The target is a sporulation repeat-containing protein from the Pseudomonas syringae group, or possibly one domain of it: MDANGLSISWSVQLASMSNRANADNLQKTLRTQGYNAYIRTADGVNRVFVGPLIERAEADRLRDQLDKQQKLKGIVVRFQPERG

The starting binder is an antibody Fv, made of heavy-chain and light-chain variable domains: VH: QVQLQQSDAELVKPGASVKISCKASGYTFTFFLIHWVKQKPEQGLEWIGYIFIGDGDTKYNEKFKGKATLTADKSSSTAYMQLNSLTSEDSAVYFCKMLRPTYWGQGTTLTVSS VL: DIVMTQSQKFMSTSLGNRVSVTCKASQNVGNFVAWFQQKPGQSPKTLIYSADIRASGVPDRFTGSGSGTDFTLTINNVQSEDLAEYFCQQSGNGILTFGGGTKLEIK

Modelled complex:
């Protein structure tokens, strides 16, 4: 838990894309390989993530695995729950 | 600890439908895939399909299209599989599973008997 | 469909020995292979995913190796609780297919 009592969790941000169809294709590819991929869109940018994970170390390993196996360089970020 | 808890065994008649549930506990988010797998004695394991709990996206093994319908209740982190038009060939143990992280449900035995 | 073949249906060994269970894919699946242990009347338990990554809580005597089409699960220092059936699974093409299983007996 963080200092505000919120559950701390992590995702790997893989891509920022202006073309939504490309983001959708990446999400589909990741999902077919078993990754929990999702998209967040803001200001015309579609960001593709994999996660969330409760342990930061698991997110670090996932980032490294994606780089090695899918050639996708990512960054570990704090997961933000979707606001409707 | 993440746990996938499936609904109890079912004994049903041919032609009926059944709905099997798979509840994820110890995992506080709705951003994950649930896969469904059929295991018959002596016939091994068959993949049925998956559902992404977060948005309801599904993919089916072509063999099971029309037989199985996958749904989810996001608020309860529960996935469902409905099997229609049951025959004795549908008698099996059905598992839900996650691949990442990797967990199996305990299985739900379905017996279709006249 | 990608066929996963486990050529040995049965294997027998003694406590403390090393055994290797093999699995061959009909097409290149990269490293998208998992290994499961299943005891009679129980659900499967994942031992290895991504070909060589041990799942949480799995003893280090279980190791996975291989890539592409040829995969091996190695059990070092076999224990009595390792009496089970072992399956491989691939997830490299967007569907899951499973090997036929290898039953390990301990004499």
């Amino acid at each position: 838990m963080d200092a505000n009592g919120l559950s701390i969790s992590w995702s790997v941000q893989l891509a920022s894309m202006s073309n939504r169809a490309n983001a959708d294709n990446l999400q589909k590819t990741l999902r077919t390989q078993g990754y929990n991929a999702y998209i967040r869109t803001a200001d015309g940018v579609n960001r593709v993530f994999v996660g969330p994970l409760i342990e930061r170390a698991e997110a670090d390993r996932l980032r490294d695995q994606l780089d090695k196996q899918q050639k996708l360089k990512g960054i570990v970020v704090r997961f933000q729950p979707e606001r409707g | 600890q993440v746990q996938l808890q499936q609904s109890d065994a079912e004994l049903v008649k041919p032609g009926a439908s059944v709905k099997i549930s798979c509840k994820a506990s110890g995992y506080t988010f709705t951003f994950f895939l649930i896969h469904w797998v059929k295991q018959k004695p002596e016939q091994g394991l068959e993949w049925i399909g998956y559902i992404f709990i977060g948005d309801g996206d599904t993919k089916y093994n072509e063999k099971f299209k029309g037989k199985a319908t996958l749904t989810a209740d996001k608020s309860s982190s529960t996935a469902y599989m409905q099997l229609n038009s049951l025959t004795s060939e549908d008698s099996a143990v059905y598992f839900c599973k996650m691949l990442r992280p990797t967990y199996w449900g305990q299985g739900t035995t379905l017996t279709v008997s006249s | 469909d990608i066929v996963m073949t486990q050529s040995q249906k049965f294997m027998s060994t003694s406590l403390g020995n090393r055994v290797s269970v093999t699995c061959k894919a009909s097409q290149n699946v990269g490293n998208f292979v998992a290994w499961f242990q299943q005891k009679p009347g129980q659900s499967p338990k994942t031992l290895i995913y991504s070909a060589d990554i041990r799942a949480s809580g799995v003893p280090d005597r279980f190791t996975g190796s291989g890539s592409g089409t040829d995969f091996t699960l190695t059990i070092n220092n076999v224990q009595s609780e390792d009496l089970a059936e072992y399956f491989c699974q691939q997830s490299g093409n967007g569907i899951l297919t499973f090997g036929g299983g290898t039953k390990l007996e301990i004499k």

The site centres on the target's Gly34–Asn36 loop and on Arg31 in the preceding helix. The heavy chain covers these and a patch formed by target Tyr38, Pro52 and Phe79, while the light chain meets target Gln33, Gln65 and Gln69. Numbering runs sequentially along each chain and follows no antibody convention.

Nothing here is measured; every structure and outcome is a computer prediction. Each candidate is compared with the parent sequence, meaning the best design so far.

## Candidate 1: heavy-chain Thr30

Heavy-chain threonine 30 changes to serine in CDR-H1, where the threonine has no lasting contact with the target. With this change, predicted affinity increases, and the candidate becomes the parent sequence. Ser30 makes no consistent contact either, so contacts do not explain the gain.

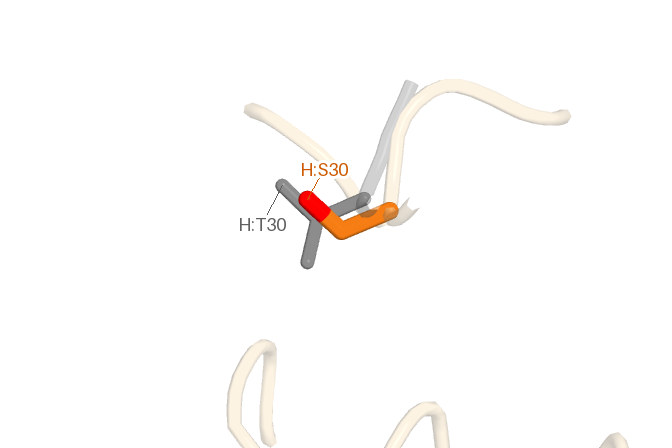
Heavy-chain threonine 30 (gray) to serine (orange), with target residues, blue in close-ups, too distant to be drawn. Dashes in these pictures mark polar contacts in a single prediction; some don't hold up in repeat predictions, and the text doesn't count them.

## Candidate 2: light-chain Ser50

Light-chain serine 50 changes to asparagine in CDR-L2. The serine only grazes target Gln65 and Gln69. The change is predicted to leave binding about the same and is not kept. Asn50 hydrogen-bonds to target Gln69, but such a bond may merely replace one with water.

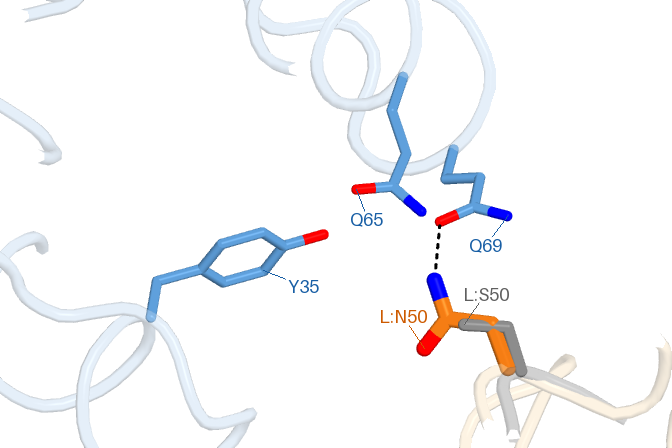
Light-chain serine 50 to asparagine, with target Tyr35, Gln65 and Gln69.

## Candidate 3: heavy-chain Phe52

Heavy-chain phenylalanine 52 changes to leucine in CDR-H2. The ring rests against target Arg31, Asn36 and Ala37. Think of this as a large downgrade to predicted binding; Phe52 stays. The candidate cannot be placed reliably on the target, so its contacts are unknown. Perhaps a branched side chain cannot replace a flat ring against arginine.

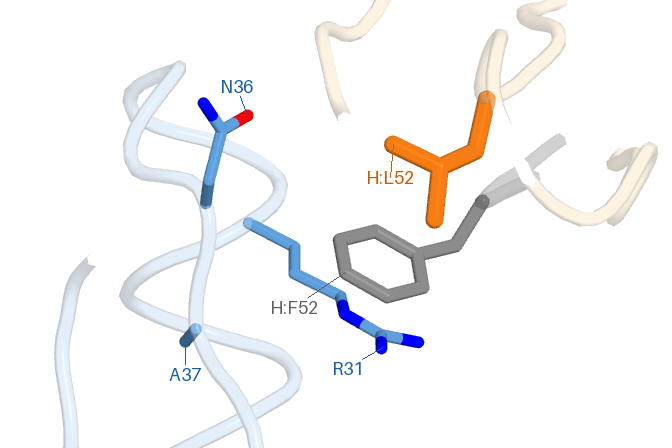
Heavy-chain phenylalanine 52 to leucine, with target Arg31, Asn36 and Ala37.

## Candidate 4: heavy-chain Leu33

Heavy-chain leucine 33 changes to tyrosine in CDR-H1. The leucine touches target Arg31 and makes a backbone hydrogen bond to target Asn36. Computationally, this candidate binds far less favorably than the parent sequence, and it is dropped. No trustworthy bound arrangement emerges, possibly because tyrosine is too bulky for the space.

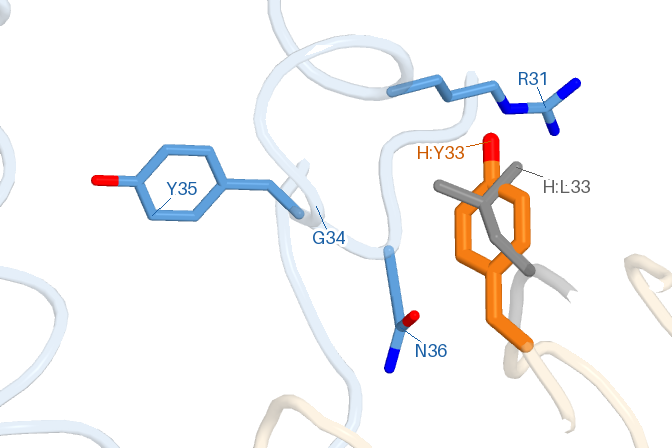
Heavy-chain leucine 33 to tyrosine, with target Arg31, Gly34, Tyr35 and Asn36.

## Candidate 5: heavy-chain Phe32

Heavy-chain phenylalanine 32 changes to asparagine in CDR-H1, where the ring just brushes target Asn36. Bearing this change, the binder is predicted to bind less strongly, so the phenylalanine stays. Asn32 hydrogen-bonds to target Asn36, but the binder shifts. Heavy-chain Phe29 loses target Ser9, Pro52 and Ile54, while heavy-chain Tyr27 picks up Ile54. The original ring may support the loop's shape.

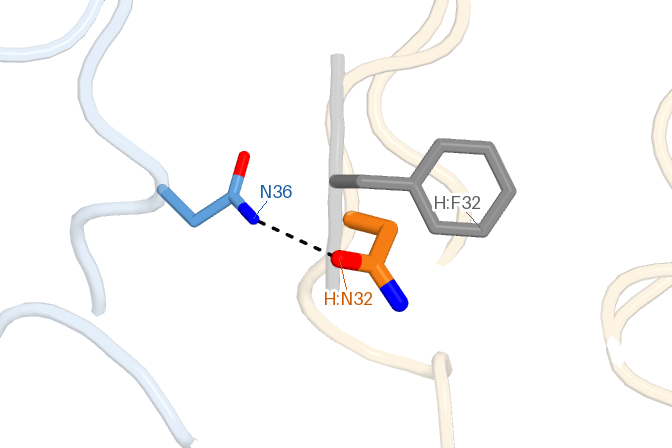
Heavy-chain phenylalanine 32 to asparagine, with target Asn36.

## Candidate 6: heavy-chain Phe31

Heavy-chain phenylalanine 31 changes to glutamate in CDR-H1. The ring lies against target Tyr38, Pro52 and Phe79. With glutamate here, affinity is expected to increase, and the change is carried forward. Glu31 keeps those contacts and adds a salt bridge to target Arg40. Its carbon stem probably supplies enough packing while its tip pairs with the positive charge.

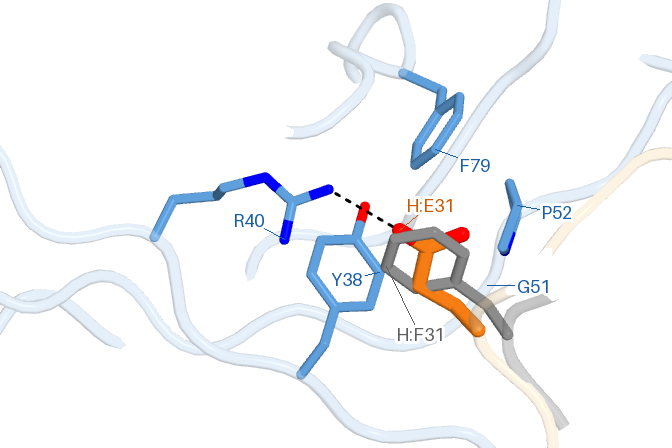
Heavy-chain phenylalanine 31 to glutamate, with target Tyr38, Arg40, Pro52 and Phe79.

## Candidate 7: heavy-chain Arg100

Heavy-chain arginine 100 changes to histidine in CDR-H3. The arginine leans on target Tyr35 and makes a backbone hydrogen bond to target Asn36. The change is predicted to weaken binding greatly and is discarded. His100 retains both contacts and adds target Gly34. The light chain also gains contacts, though heavy-chain Phe29 loses target Ile54. This hardly explains so large a loss; arginine's reach or charge may matter.

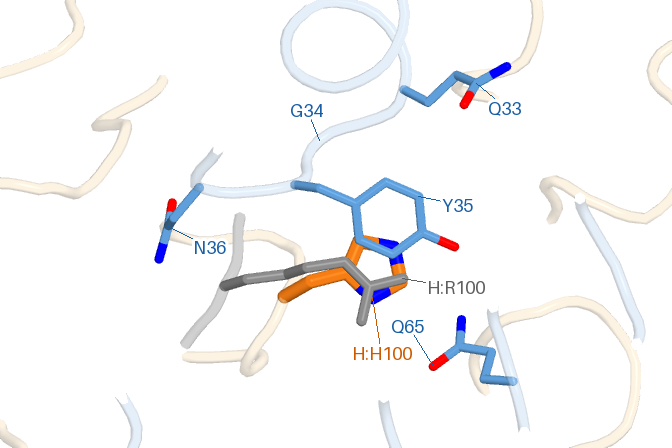
Heavy-chain arginine 100 to histidine, with target Gly34, Tyr35, Asn36 and Gln65.

## Candidate 8: heavy-chain Asp55

Heavy-chain aspartate 55 changes to glutamate in CDR-H2. The aspartate forms a salt bridge with target Arg31. Count this as a severe downgrade to modelled binding; Asp55 stays. The binder's position on the target becomes uncertain. Since the charge is preserved, the salt bridge may depend on the shorter side chain's geometry.

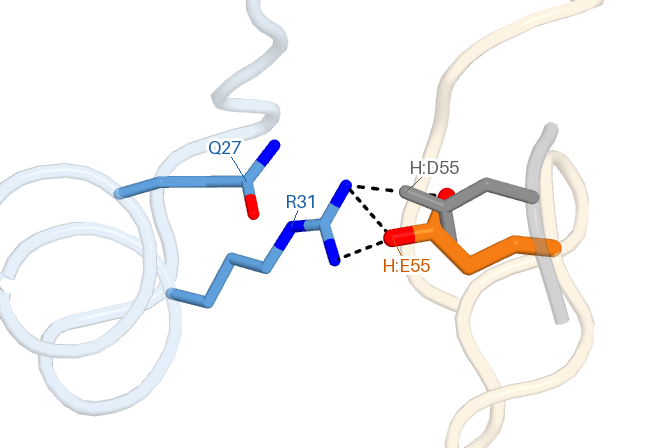
Heavy-chain aspartate 55 to glutamate, with target Gln27 and Arg31.

## Candidate 9: heavy-chain Phe29

Heavy-chain phenylalanine 29 changes to isoleucine in CDR-H1. The ring spans target Ser9, Pro52, Ile54 and Phe79. Computed binding compares unfavorably with that of the parent sequence, which stands. Ile29 reaches only target Pro52 and Phe79. Lost contact need not be the cause, since isoleucine branches next to the backbone and may sit awkwardly in this loop.

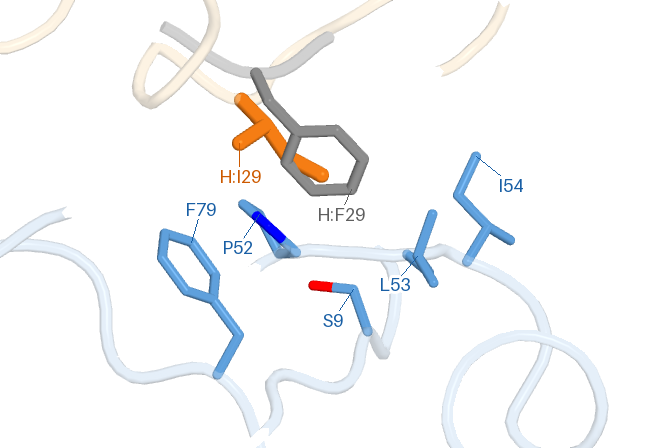
Heavy-chain phenylalanine 29 to isoleucine, with target Ser9, Pro52, Ile54 and Phe79.

## Candidate 10: heavy-chain Phe52

Heavy-chain phenylalanine 52 changes to valine. In the current parent sequence, the ring contacts target Arg31, Asn36, Ala37 and Tyr38. Carrying valine, the binder is predicted to bind far less strongly, and the change is dropped. Val52 touches only target Arg31, and the binder shifts, with heavy-chain Leu33 and Phe29 losing contacts as others form. The ring probably helps seat the whole heavy chain.

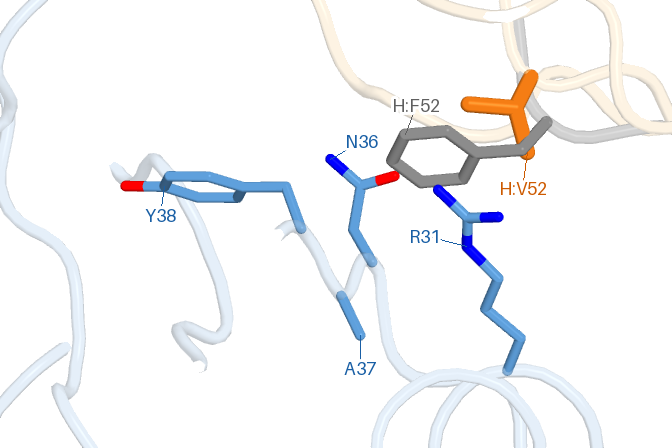
Heavy-chain phenylalanine 52 to valine, with target Arg31, Asn36, Ala37 and Tyr38.

## Candidate 11: heavy-chain Arg100

Heavy-chain arginine 100 changes to tyrosine, replacing the residue that meets target Tyr35 and Asn36. With this change, predicted affinity decreases, so Arg100 remains. Like histidine, Tyr100 keeps the packing and backbone hydrogen bond and adds target Gly34, while heavy-chain Phe29 loses target Ile54. Neither ring seems able to stand in for a long, flexible, positively charged side chain.

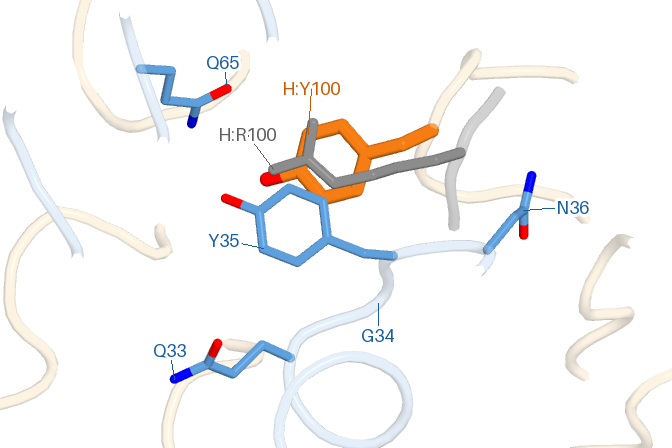
Heavy-chain arginine 100 to tyrosine, with target Gly34, Tyr35, Asn36 and Gln65.

## Candidate 12: heavy-chain Phe29

Heavy-chain phenylalanine 29 changes to serine, removing the ring that covers target Ser9, Pro52, Ile54 and Phe79. Binding is predicted to be roughly unchanged, and the parent sequence stands. Ser29 keeps only target Pro52 and Phe79, just as isoleucine does. Isoleucine's penalty therefore more likely reflects its own shape than the missing contacts.

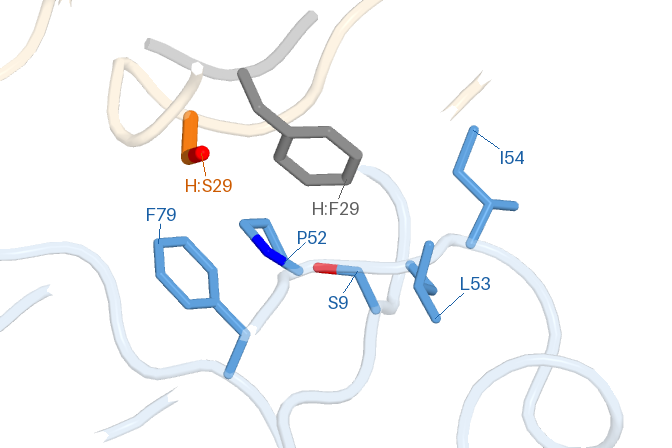
Heavy-chain phenylalanine 29 to serine, with target Ser9, Pro52, Ile54 and Phe79.

## Candidate 13: heavy-chain Thr58

Heavy-chain threonine 58 changes to tryptophan in CDR-H2. The threonine makes a backbone hydrogen bond to target Lys28. Think of this as about neutral for predicted binding; it is not kept. Trp58 makes the same bond, with some contacts gained and lost elsewhere. The side chain probably matters little because the backbone does the work.

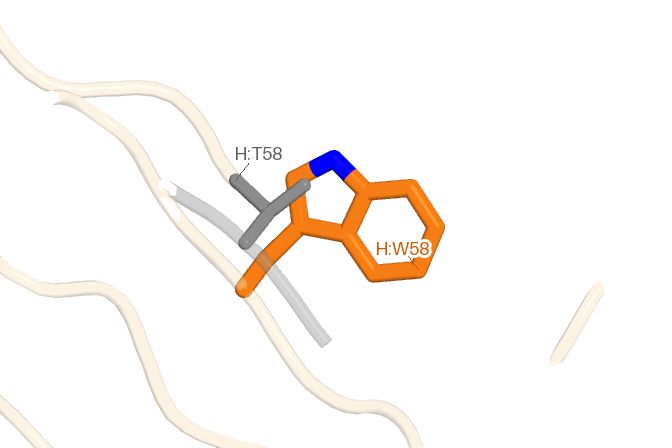
Heavy-chain threonine 58 to tryptophan, with no target residue near enough to be drawn.

## Candidate 14: heavy-chain Phe52

Heavy-chain phenylalanine 52 changes to tyrosine, adding a hydroxyl to the ring that meets target Arg31, Asn36, Ala37 and Tyr38. Computationally, the candidate binds much less favorably than the parent sequence and is set aside. Tyr52 keeps target Arg31 and Asn36 but loses Ala37 and Tyr38. There may be no room for the hydroxyl, or no partner to offset its burial.

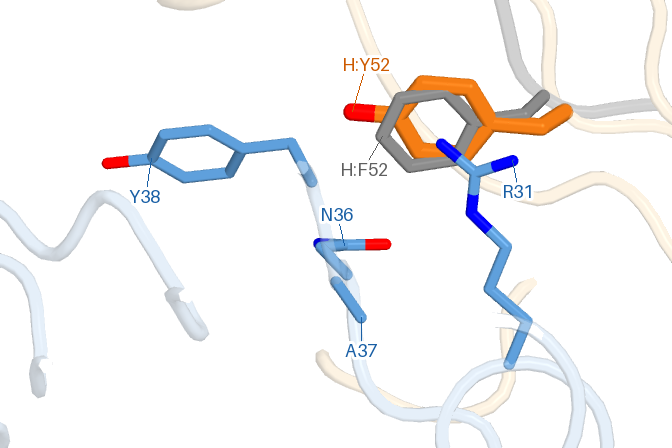
Heavy-chain phenylalanine 52 to tyrosine, with target Arg31, Asn36, Ala37 and Tyr38.

## Candidate 15: light-chain Ser91

Light-chain serine 91 changes to isoleucine in CDR-L3. The serine makes only glancing contact with target Thr32 and Gln33. Bearing isoleucine, the binder is predicted to bind more strongly and becomes the parent sequence. Ile91 takes over from light-chain Phe32 against target Gln33, and heavy-chain Arg100 gains a hydrogen bond to the backbone of target Gly34. The larger side chain plausibly fills a gap.

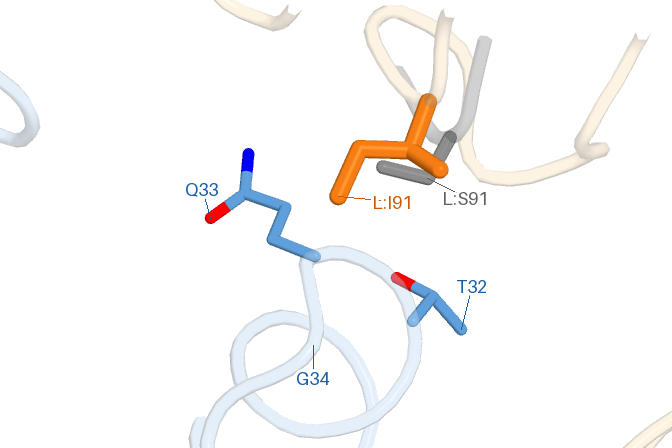
Light-chain serine 91 to isoleucine, with target Thr32, Gln33 and Gly34.

## Candidate 16: heavy-chain Leu33

Heavy-chain leucine 33 changes to asparagine. The leucine now nestles against target Arg31 and Gly34, alongside its backbone hydrogen bond to target Asn36. With this change, affinity is expected to fall sharply, so Leu33 stays. Asn33 engages only target Asn36. Despite new contacts by heavy-chain Tyr27, CDR-H2 loses links to target Lys28 and Arg31, and heavy-chain Glu31 nears the like-charged target Glu82. Together with the tyrosine result, this suggests a need for a medium-sized, nonpolar side chain.

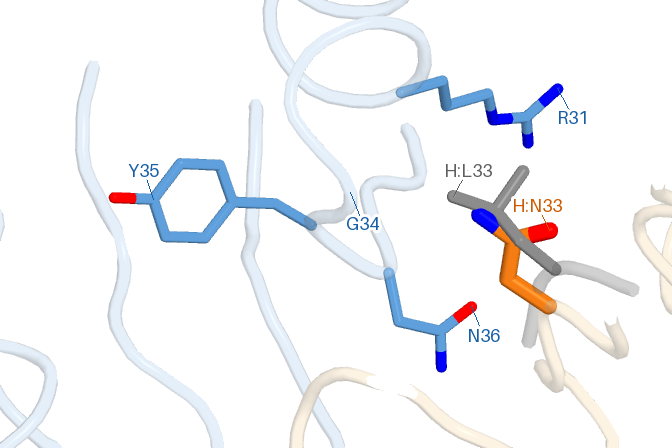
Heavy-chain leucine 33 to asparagine, with target Arg31, Gly34, Tyr35 and Asn36.

## Candidate 17: light-chain Phe32

Light-chain phenylalanine 32 changes to tyrosine in CDR-L1. The ring only skims target Gln33, Gln69 and Gln70. The change is predicted to strengthen binding and is kept. Tyr32 hydrogen-bonds to target Tyr35 and Gln70 and settles against target Tyr35, Gln65 and Gln69. Light-chain Asn31 also gains hydrogen bonds to target Gln65 and Gln69. Here the added hydroxyl has polar partners, which probably anchor the ring.

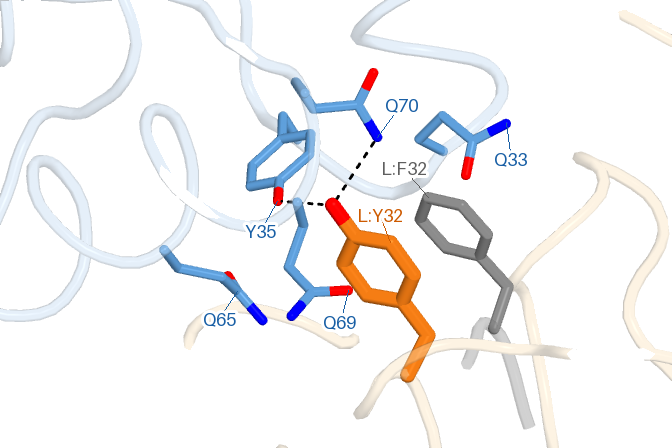
Light-chain phenylalanine 32 to tyrosine, with target Tyr35, Gln65, Gln69 and Gln70.

## The final design

Candidate 17 is the best overall, with far better predicted binding than the start. It carries heavy-chain threonine 30 to serine and phenylalanine 31 to glutamate, plus light-chain serine 91 to isoleucine and phenylalanine 32 to tyrosine.

Its sequence is: VH: QVQLQQSDAELVKPGASVKISCKASGYTFSEFLIHWVKQKPEQGLEWIGYIFIGDGDTKYNEKFKGKATLTADKSSSTAYMQLNSLTSEDSAVYFCKMLRPTYWGQGTTLTVSS VL: DIVMTQSQKFMSTSLGNRVSVTCKASQNVGNYVAWFQQKPGQSPKTLIYSADIRASGVPDRFTGSGSGTDFTLTINNVQSEDLAEYFCQQIGNGILTFGGGTKLEIK

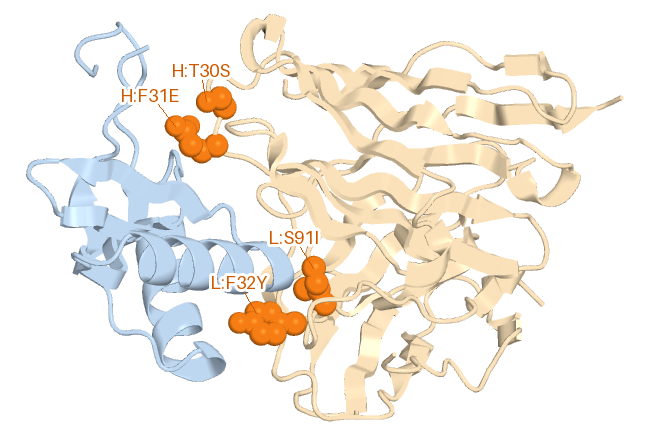
The final complex, with the target pale blue, the binder pale orange and the changed side chains as orange spheres.

The predictions favor preserving the heavy-chain core around target Arg31 and the Gly34–Asn36 loop. That means a medium-sized, nonpolar Leu33, a plain aromatic Phe52, a short, acidic Asp55 and a long, basic Arg100. Heavy-chain Phe32 also seems worth keeping despite its slight contact. Heavy-chain position 58 tolerates tryptophan, position 29 accepts serine but not isoleucine, and position 30 prefers serine to threonine for no evident reason.

Around that core, the predictions favor an acid at heavy-chain 31 to pair with target Arg40, a larger nonpolar side chain at light-chain 91 against target Gln33, and a hydrogen-bonding ring at light-chain 32 for target Tyr35 and Gln70. They argue against even conservative changes within the core, and against gaining a hydrogen bond at the cost of shifting the binder.